# Shaping a minibinder against an Odoribacter redoxin domain-containing protein

This site asks a binder to cover greasy side chains while negotiating the charges beside them. On the target, a redoxin domain-containing protein from Odoribacter, helices present isoleucines, valines and a tryptophan among lysines and carboxylates, with a short strand and loops nearby.

The target sequence, possibly one domain of the protein: MGCTSSKKEIKQVVEHWMGKEIVFPSNLTMKIYGKDTLDYSLLNHKYKIFHYVDTNGCHECQLKFYEWQRLQKQIDSLQTDIAIVYVVFAKHYHPVEVSQQLNRFGTPIIYDSLGIMDKQNNLSFNPRYKTFLLDSMNHVIGIGNPVTNKQVWEWYKIKIGDIRKKETITQ

The starting 66-residue minibinder: MSEKLRELIKLLKEILKSEGYDVSGIKDAKDAYKAIKKVPPSDLPPEIYINIKPDILEAYEEEEEQ

The two are predicted to dock like this:
């Protein structure tokens, strides 16, 4: 049985998040399969799908690295500058690293081991609202997890296509 | 009607049809707006309403201005 949302909750989520800047600390820990990476360019992409996972206190939280890798492959096939920005808050990262490797998710993971990004951005307690589409300035232009709802991914593509089309017209 | 609006209406119709709603009368922004208003937020993932409804409302308002 799914969680129900009121019209008021939806309105408040939109008013709070749409257009808001997601702030990243100046020093980030990024790793692929548990090994440090120097790919700080990840945050300089024209579009970003920001995904924040808090694994503390949730035994059934799913990282969904298999599904995120499939999305990465779809992104790789597009001629659009989109990056997946995957952030994990965990007490213990070994299970995260094992899962990433087993599912071949070869994208950098940002370790928010102290929950600083959660607090700094005042992220919702509802995990449904911890995934965003960001523009080049890291402002929210879409809300929702495209991996758990493929209609969200279809909407993200429509949004980006419209922005690109408008940019071509204004040149 | 803009290409964005056509794609949005197509996506909305696919979503509503998958949930068992009759979509045969949805042809423009006005129809889409009315359809979204009839669907309780509890019937669809809130992300769909959050993202799609503002774009449909904007398109509906633009049509009313013209």
């Amino acid at each position: 049985m799914g969680c129900t949302s009121s019209k008021k909750e939806i309105k408040q989520v939109v008013e709070h998040w749409m257009g808001k800047e997601i702030v990243f600390p100046s020093n980030l820990t990024m790793k692929i399969y548990g090994k440090d990476t120097l790919d700080y360019s990840l945050l300089n992409h024209k579009y970003k799908i920001f995904h924040y996972v808090d694994t503390n206190g949730c035994h059934e939280c799913q990282l969904k690295f298999y599904e995120w890798q499939r999305l990465q492959k779809q992104i790789d096939s597009l001629q659009t500058d989109i990056a997946i920005v995957y952030v994990v808050f965990a007490k213990h990262y070994h299970p995260v690293e094992v899962s990433q490797q087993l599912n071949r998710f070869g994208t950098p993971i940002i370790y928010d081991s102290l929950g600083i990004m959660d607090k700094q951005n005042n992220l919702s307690f509802n995990p449904r609202y911890k995934t965003f589409l960001l523009d080049s300035m890291n402002h929210v232009i879409g809300i929702g997890n495209p991996v758990t709802n493929k209609q969200v991914w279809e909407w993200y593509k429509i949004k980006i296509g419209d922005i690109r089309k408008k940019e071509t017209i204004t040149q | 009607m803009s290409e964005k609006l056509r794609e949005l209406i197509k996506l909305l119709k696919e979503i509503l049809k998958s949930e068992g709603y009759d979509v045969s009368g949805i042809k423009d922004a006005k129809d889409a707006y009315k359809a979204i208003k009839k669907v309780p937020p509890s019937d669809l993932p809130p992300e769909i309403y959050i993202n799609i409804k503002p774009d449909i409302l904007e398109a509906y308002e633009e049509e009313e201005e013209q």

All structures and binding outcomes here are computational estimates, and none has been measured.

Initially, the binder's helix 1 lays E7, L8, L11 and I15 along the target helix bearing Q151, W155 and I158. From helix 3, P46, Y49 and I50 gather around target I10, E47 pairs with target R128, and N51 hydrogen-bonds to the backbone of target I143. Mutations always refer to the binder, and each variant is built on the best design so far, the baseline.

## I15V and E47R

What I15V and E47R do to predicted binding is weaken it severely. The variant has no reliable docked position, so only the old contacts guide us. Arginine replaces the salt bridge to target R128 with a likely repulsion, and valine offers target Q151 less surface than I15 does.

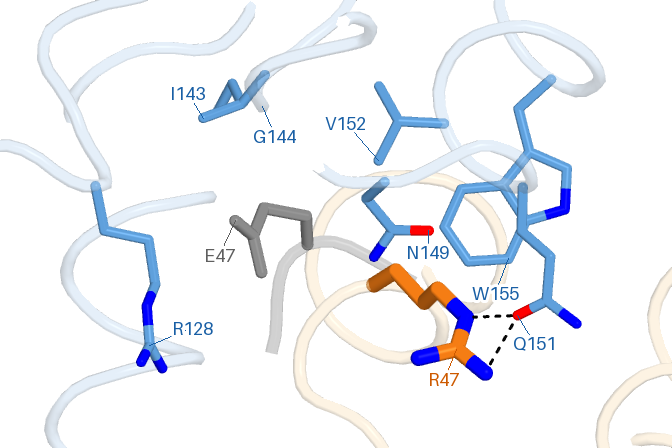
E47R near target R128, G144 and V152, with the old side chain gray, the new one orange and target residues blue. The close-ups each come from a single predicted structure, whose polar contacts are dashed; a bond that most other predictions lack is treated as absent in the text.

## E7D and L8D

With E7D and L8D in place, the binder is predicted to fall far below the baseline. Both original residues rest on target I158. The new complex is uncertain, but short, water-loving aspartates would make poor cover for an isoleucine.

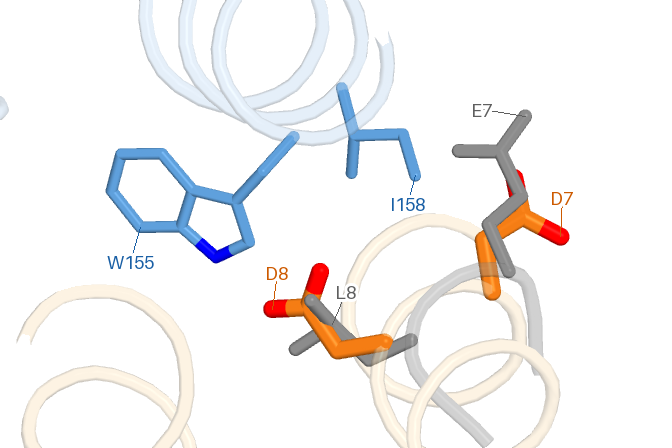
L8D and E7D beside target W155 and I158.

## K4R, L11K and P46D

The computed effect of K4R, L11K and P46D on binding is strongly detrimental, and no convincing arrangement emerges. Arginine preserves the charge that pairs with target D162. I suspect the other two, which put charges where L11 meets target W155 and I158 and where P46 meets target I10.

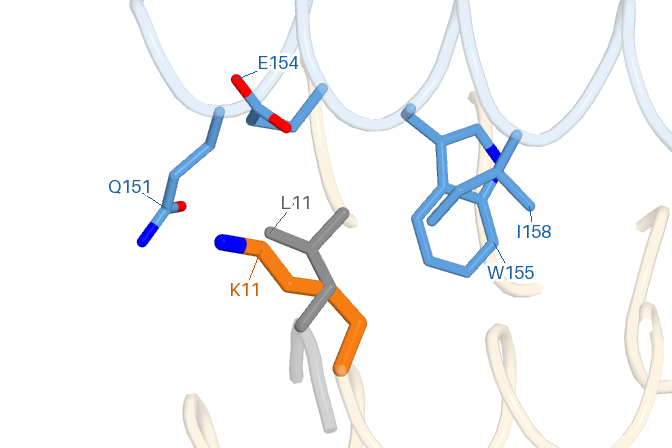
L11K among target Q151, E154, W155 and I158.

## D28N and P46I

The binder with D28N and P46I is expected to underperform the baseline. D28 has no stable target partner, whereas P46 nestles against target S5, I10 and R128. Proline's compact ring may suit this spot, though the variant cannot be placed well enough to tell.

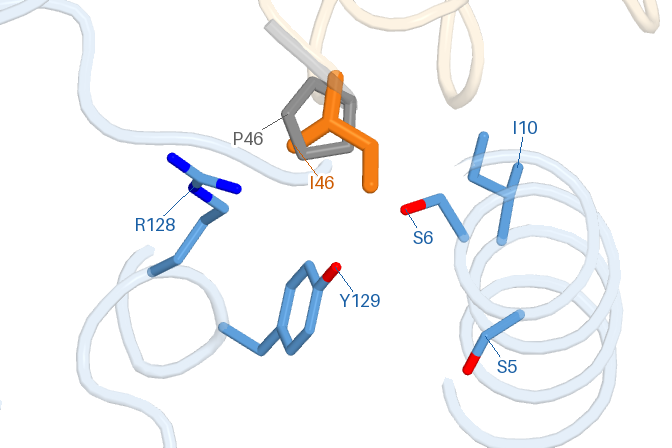
P46I near target S5, I10 and R128.

## I15S and D55F

I15S and D55F yield a binder predicted to grip far less firmly than the baseline. Serine removes most of the side chain touching target Q151, while phenylalanine adds bulk where D55 only grazes target W155. Without a dependable docked structure, either could be responsible.

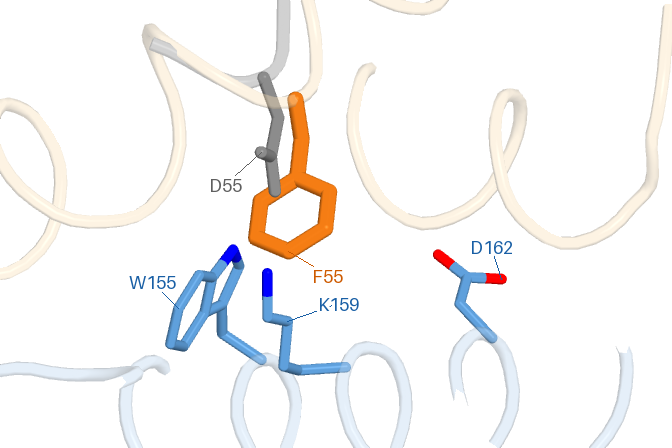
D55F near target W155, K159 and D162.

## E7V and S42Y

The E7V, S42Y variant is modelled to engage the target much less strongly than the baseline, with its position unresolved. Valine, a poor helix former, may disturb the contact with target I158, and tyrosine may crowd the place where S42 meets target T4. The starting design remains the baseline.

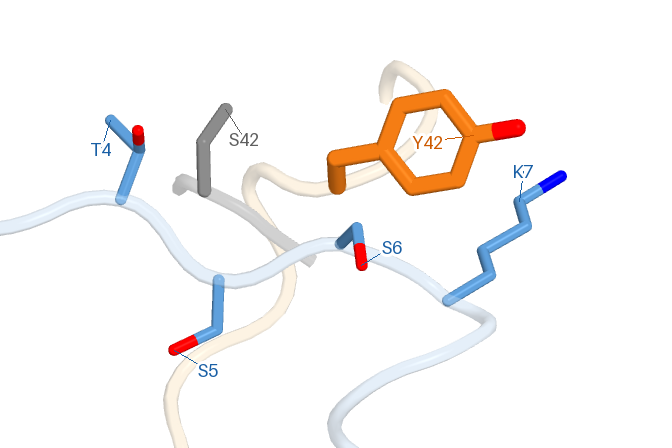
S42Y, overlaid on the earlier design's pose, beside target T4, S5, S6 and K7.

## K4F, E7K and I48L

What K4F, E7K and I48L do to predicted binding is strengthen it. K4 pairs with target D162 but sits near the like-charged target K159. Phenylalanine gives up both attraction and repulsion and lies against target I158 and D162. Binder K7 still touches target I158, and L48 reaches target V152 as well as Q151.

Elsewhere, D55 gains a salt bridge to target K159, while L8 and I50 slip off target I158 and I143, respectively. Better nonpolar cover and charge pairing plausibly contribute, though no mutation can take sole credit. All three enter the baseline.

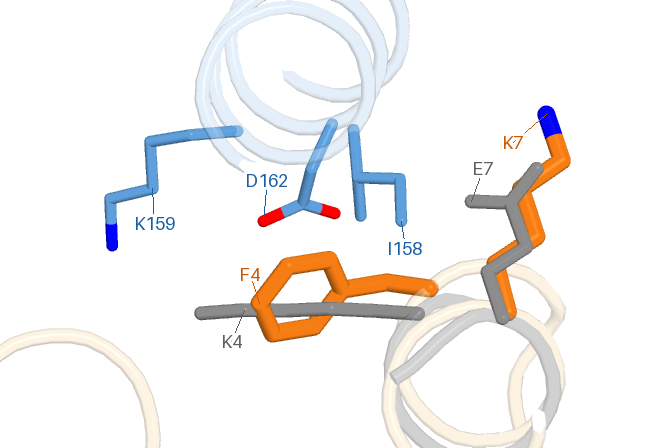
K4F and E7K beside target I158, K159 and D162.

## E3P and L11M

With E3P and L11M in place, the binder badly underperforms the new baseline in the prediction. Methionine keeps leucine's contacts with target E154, W155 and I158. Proline forfeits the salt bridge to target K165 and may distort the start of helix 1, making it the more obvious suspect.

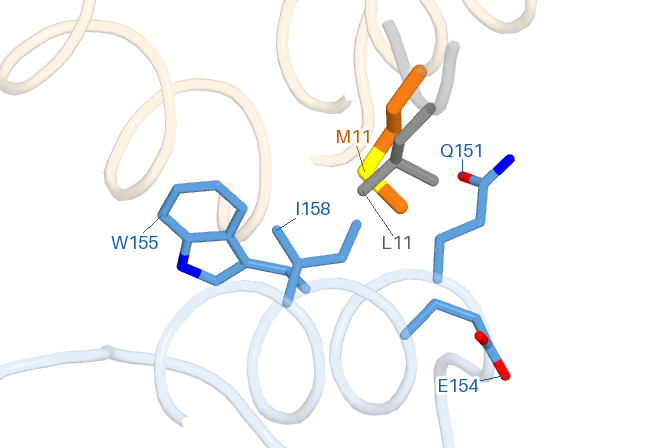
L11M among target Q151, E154, W155 and I158.

## I15L, P46E and L48N

The effect of I15L, P46E and L48N on computed binding is detrimental. L15 still touches target Q151. E46 hydrogen-bonds to target Y129 but approaches the like-charged target E9, and N48 trades packing on target Q151 and V152 for a hydrogen bond to target N149. The D55 salt bridge also goes. The new bonds apparently fail to repay these costs.

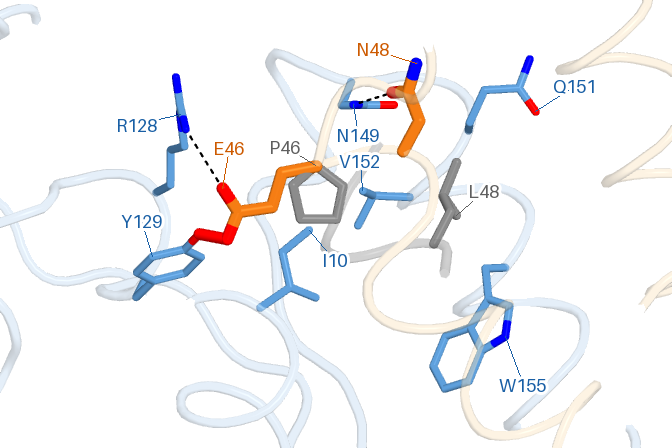
P46E and L48N with target I10, Y129, N149 and V152.

## I15P and D55F

The binder with I15P and D55F is predicted to trail the baseline. F55 reaches target W155 at the price of the salt bridge to target K159, and L48 leaves target V152. P15 still meets target Q151, but a proline within a helix probably strains it.

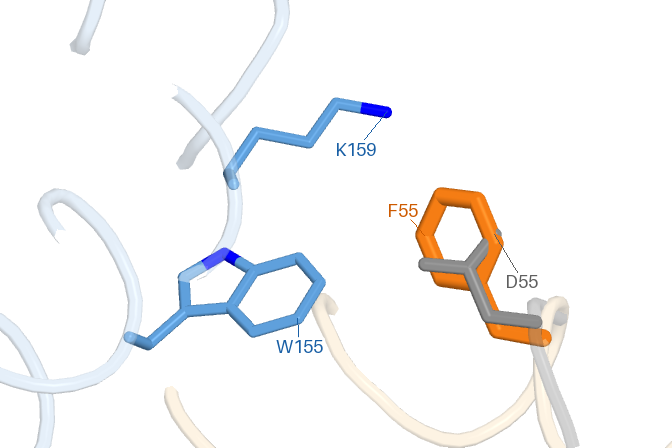
D55F beside target W155 and K159.

## F4V and L8I

F4V and L8I yield a far weaker predicted grip than the baseline's. Valine retains contact with target D162 but loses target I158. Although I8 now touches that isoleucine, it may be no substitute for the aromatic ring, and two β-branched residues could also destabilize helix 1.

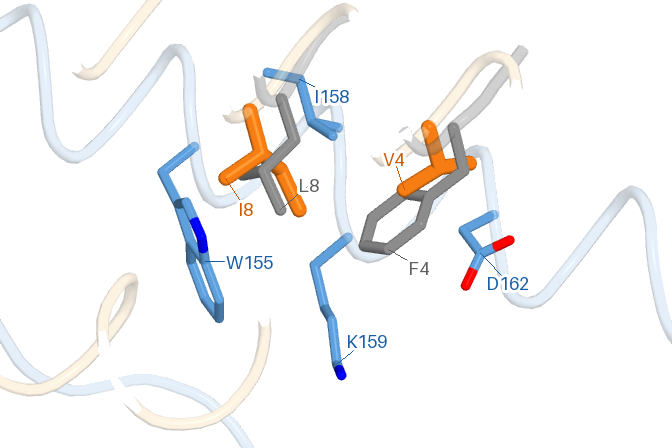
F4V and L8I near target W155, I158 and D162.

## I36L and I52L

The I36L, I52L variant is modelled to engage the target more strongly than the baseline. Position 36, in helix 2, makes no lasting target contact, and position 52 rests on target W155 before and after. L8 regains target I158. The contacts explain little, though leucine may let the helices settle better. Both mutations are kept.

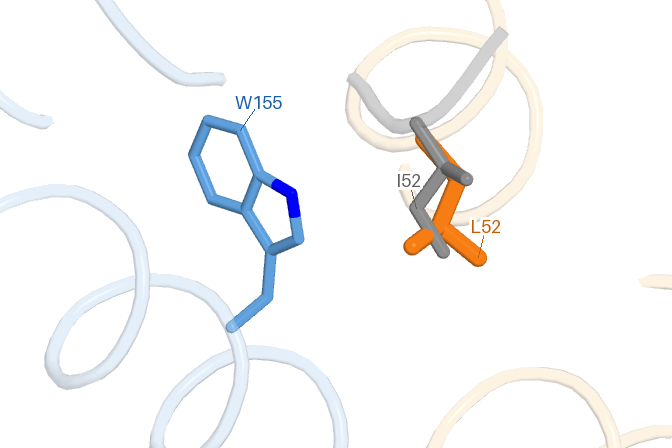
I52L against target W155.

## E19K and I56F

What E19K and I56F do to computed binding is improve it. Neither position, in helices 1 and 3 respectively, holds onto the target, so the effect is presumably indirect. N51 gains a backbone hydrogen bond with target W155, while P41 leaves target K7. Both mutations join the baseline.

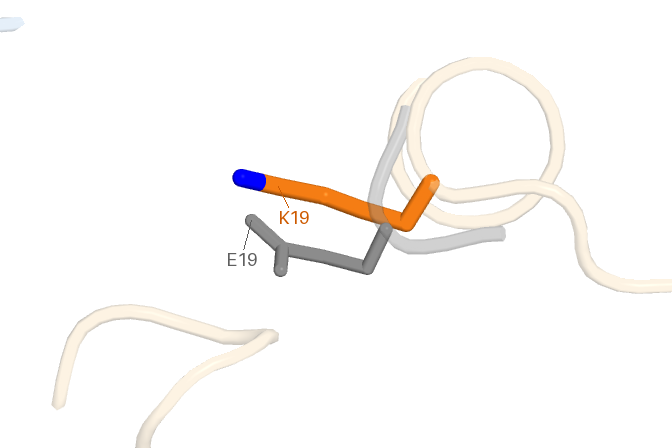
E19K, with no target residue close enough to be drawn.

## K7R, L8N and L48N

With K7R, L8N and L48N in place, the binder is expected to fall short of the baseline. R7 stays on target I158. N8 swaps that residue for a hydrogen bond to target W155, and N48 again swaps target Q151 and V152 for N149. D55 loses its salt bridge. Polar contacts seem poor compensation for the leucines' packing.

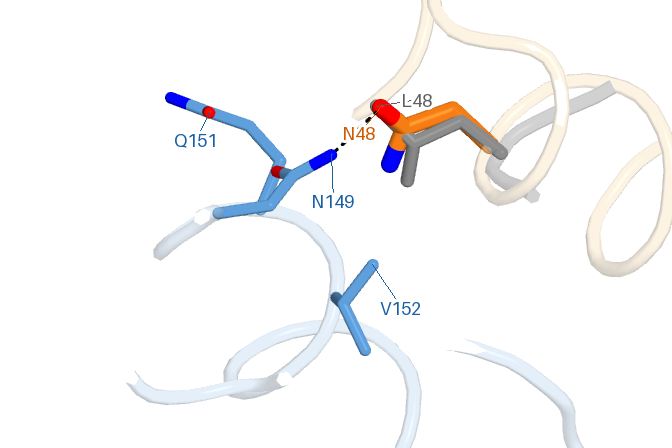
L48N beside target N149, Q151 and V152.

## P46I and K53L

The predicted effect of P46I and K53L on binding is unfavorable. I46 adds target E9 and Y129 to proline's contacts, and L53 merely brushes target I10. However, N51 loses its backbone bond with target W155 and L11 leaves target Q151, so the extra bulk may shift the binder's seating.

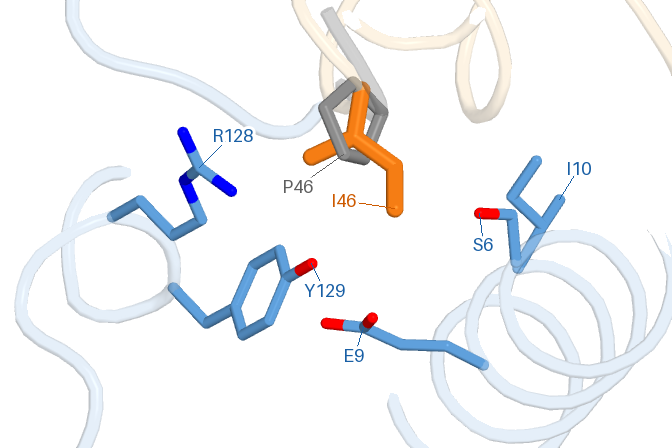
P46I among target E9, I10, R128 and Y129.

## S18K, D28N and K53L

The binder with S18K, D28N and K53L underperforms the baseline in predicted binding. None of the original residues has a stable target contact. K18 now skims target Q151 and P41 meets target S6, neither of which explains the loss.

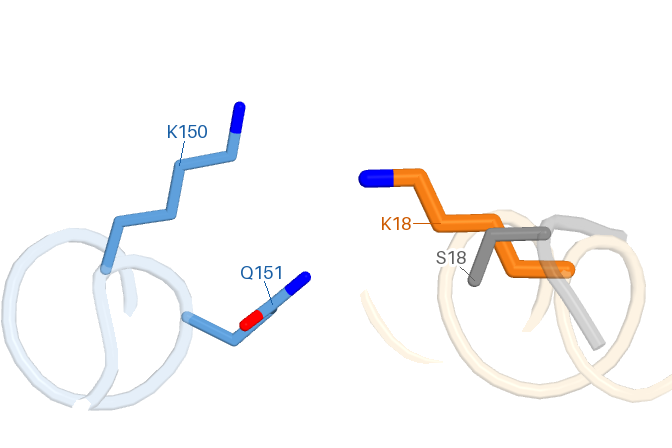
S18K near target K150 and Q151.

## D31N and N51Q

D31N and N51Q yield a binder computed to hold less firmly than the baseline. Position 31 stays out of the interface. Q51 keeps the bond to the backbone of target I143 and reaches target V14 and M18, but loses the backbone bond with target W155. Packing by F4, L11 and E47 also thins, suggesting that the longer amide displaces its neighbors.

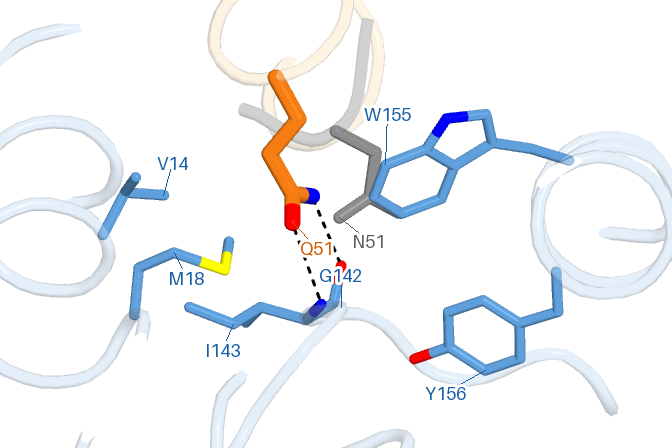
N51Q among target V14, M18, I143 and W155.

## The resulting design

The best design carries K4F, E7K, E19K, I36L, I48L, I52L and I56F, and is predicted to bind far better than the start.

Its sequence: MSEFLRKLIKLLKEILKSKGYDVSGIKDAKDAYKALKKVPPSDLPPELYINLKPDFLEAYEEEEEQ

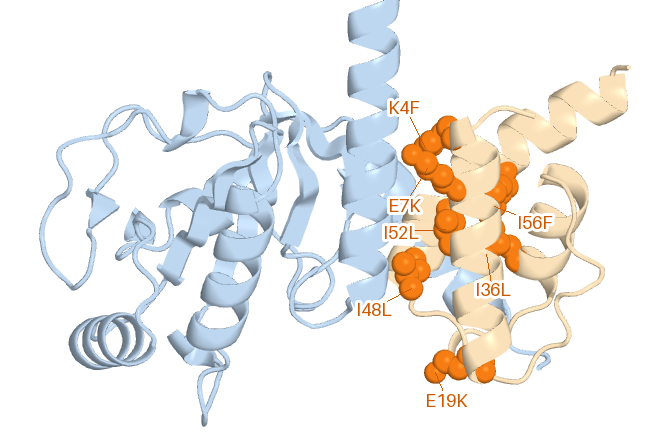
The whole final complex, with the target pale blue, the binder pale orange and side chains that differ from the start as orange spheres.

## What this target wants

The predictions favor nonpolar cover for the target helix from Q151 to D162: an aromatic ring at binder position 4, leucines at 8, 11, 48 and 52, and isoleucine at 15. Binder P46, Y49 and I50 form a second patch around target I10, and the short amide of N51 reaches the target backbone. Acidic residues at binder positions 3, 47 and 55 answer target K165, R128 and K159, respectively.

They disfavor variants that make those leucines polar, remove those salt bridges, put proline into helix 1, replace P46, shrink F4 or lengthen N51. Because every variant combines mutations, each preference is an inference. An added hydrogen bond or contact is best weighed against the packing and charge pairing it displaces.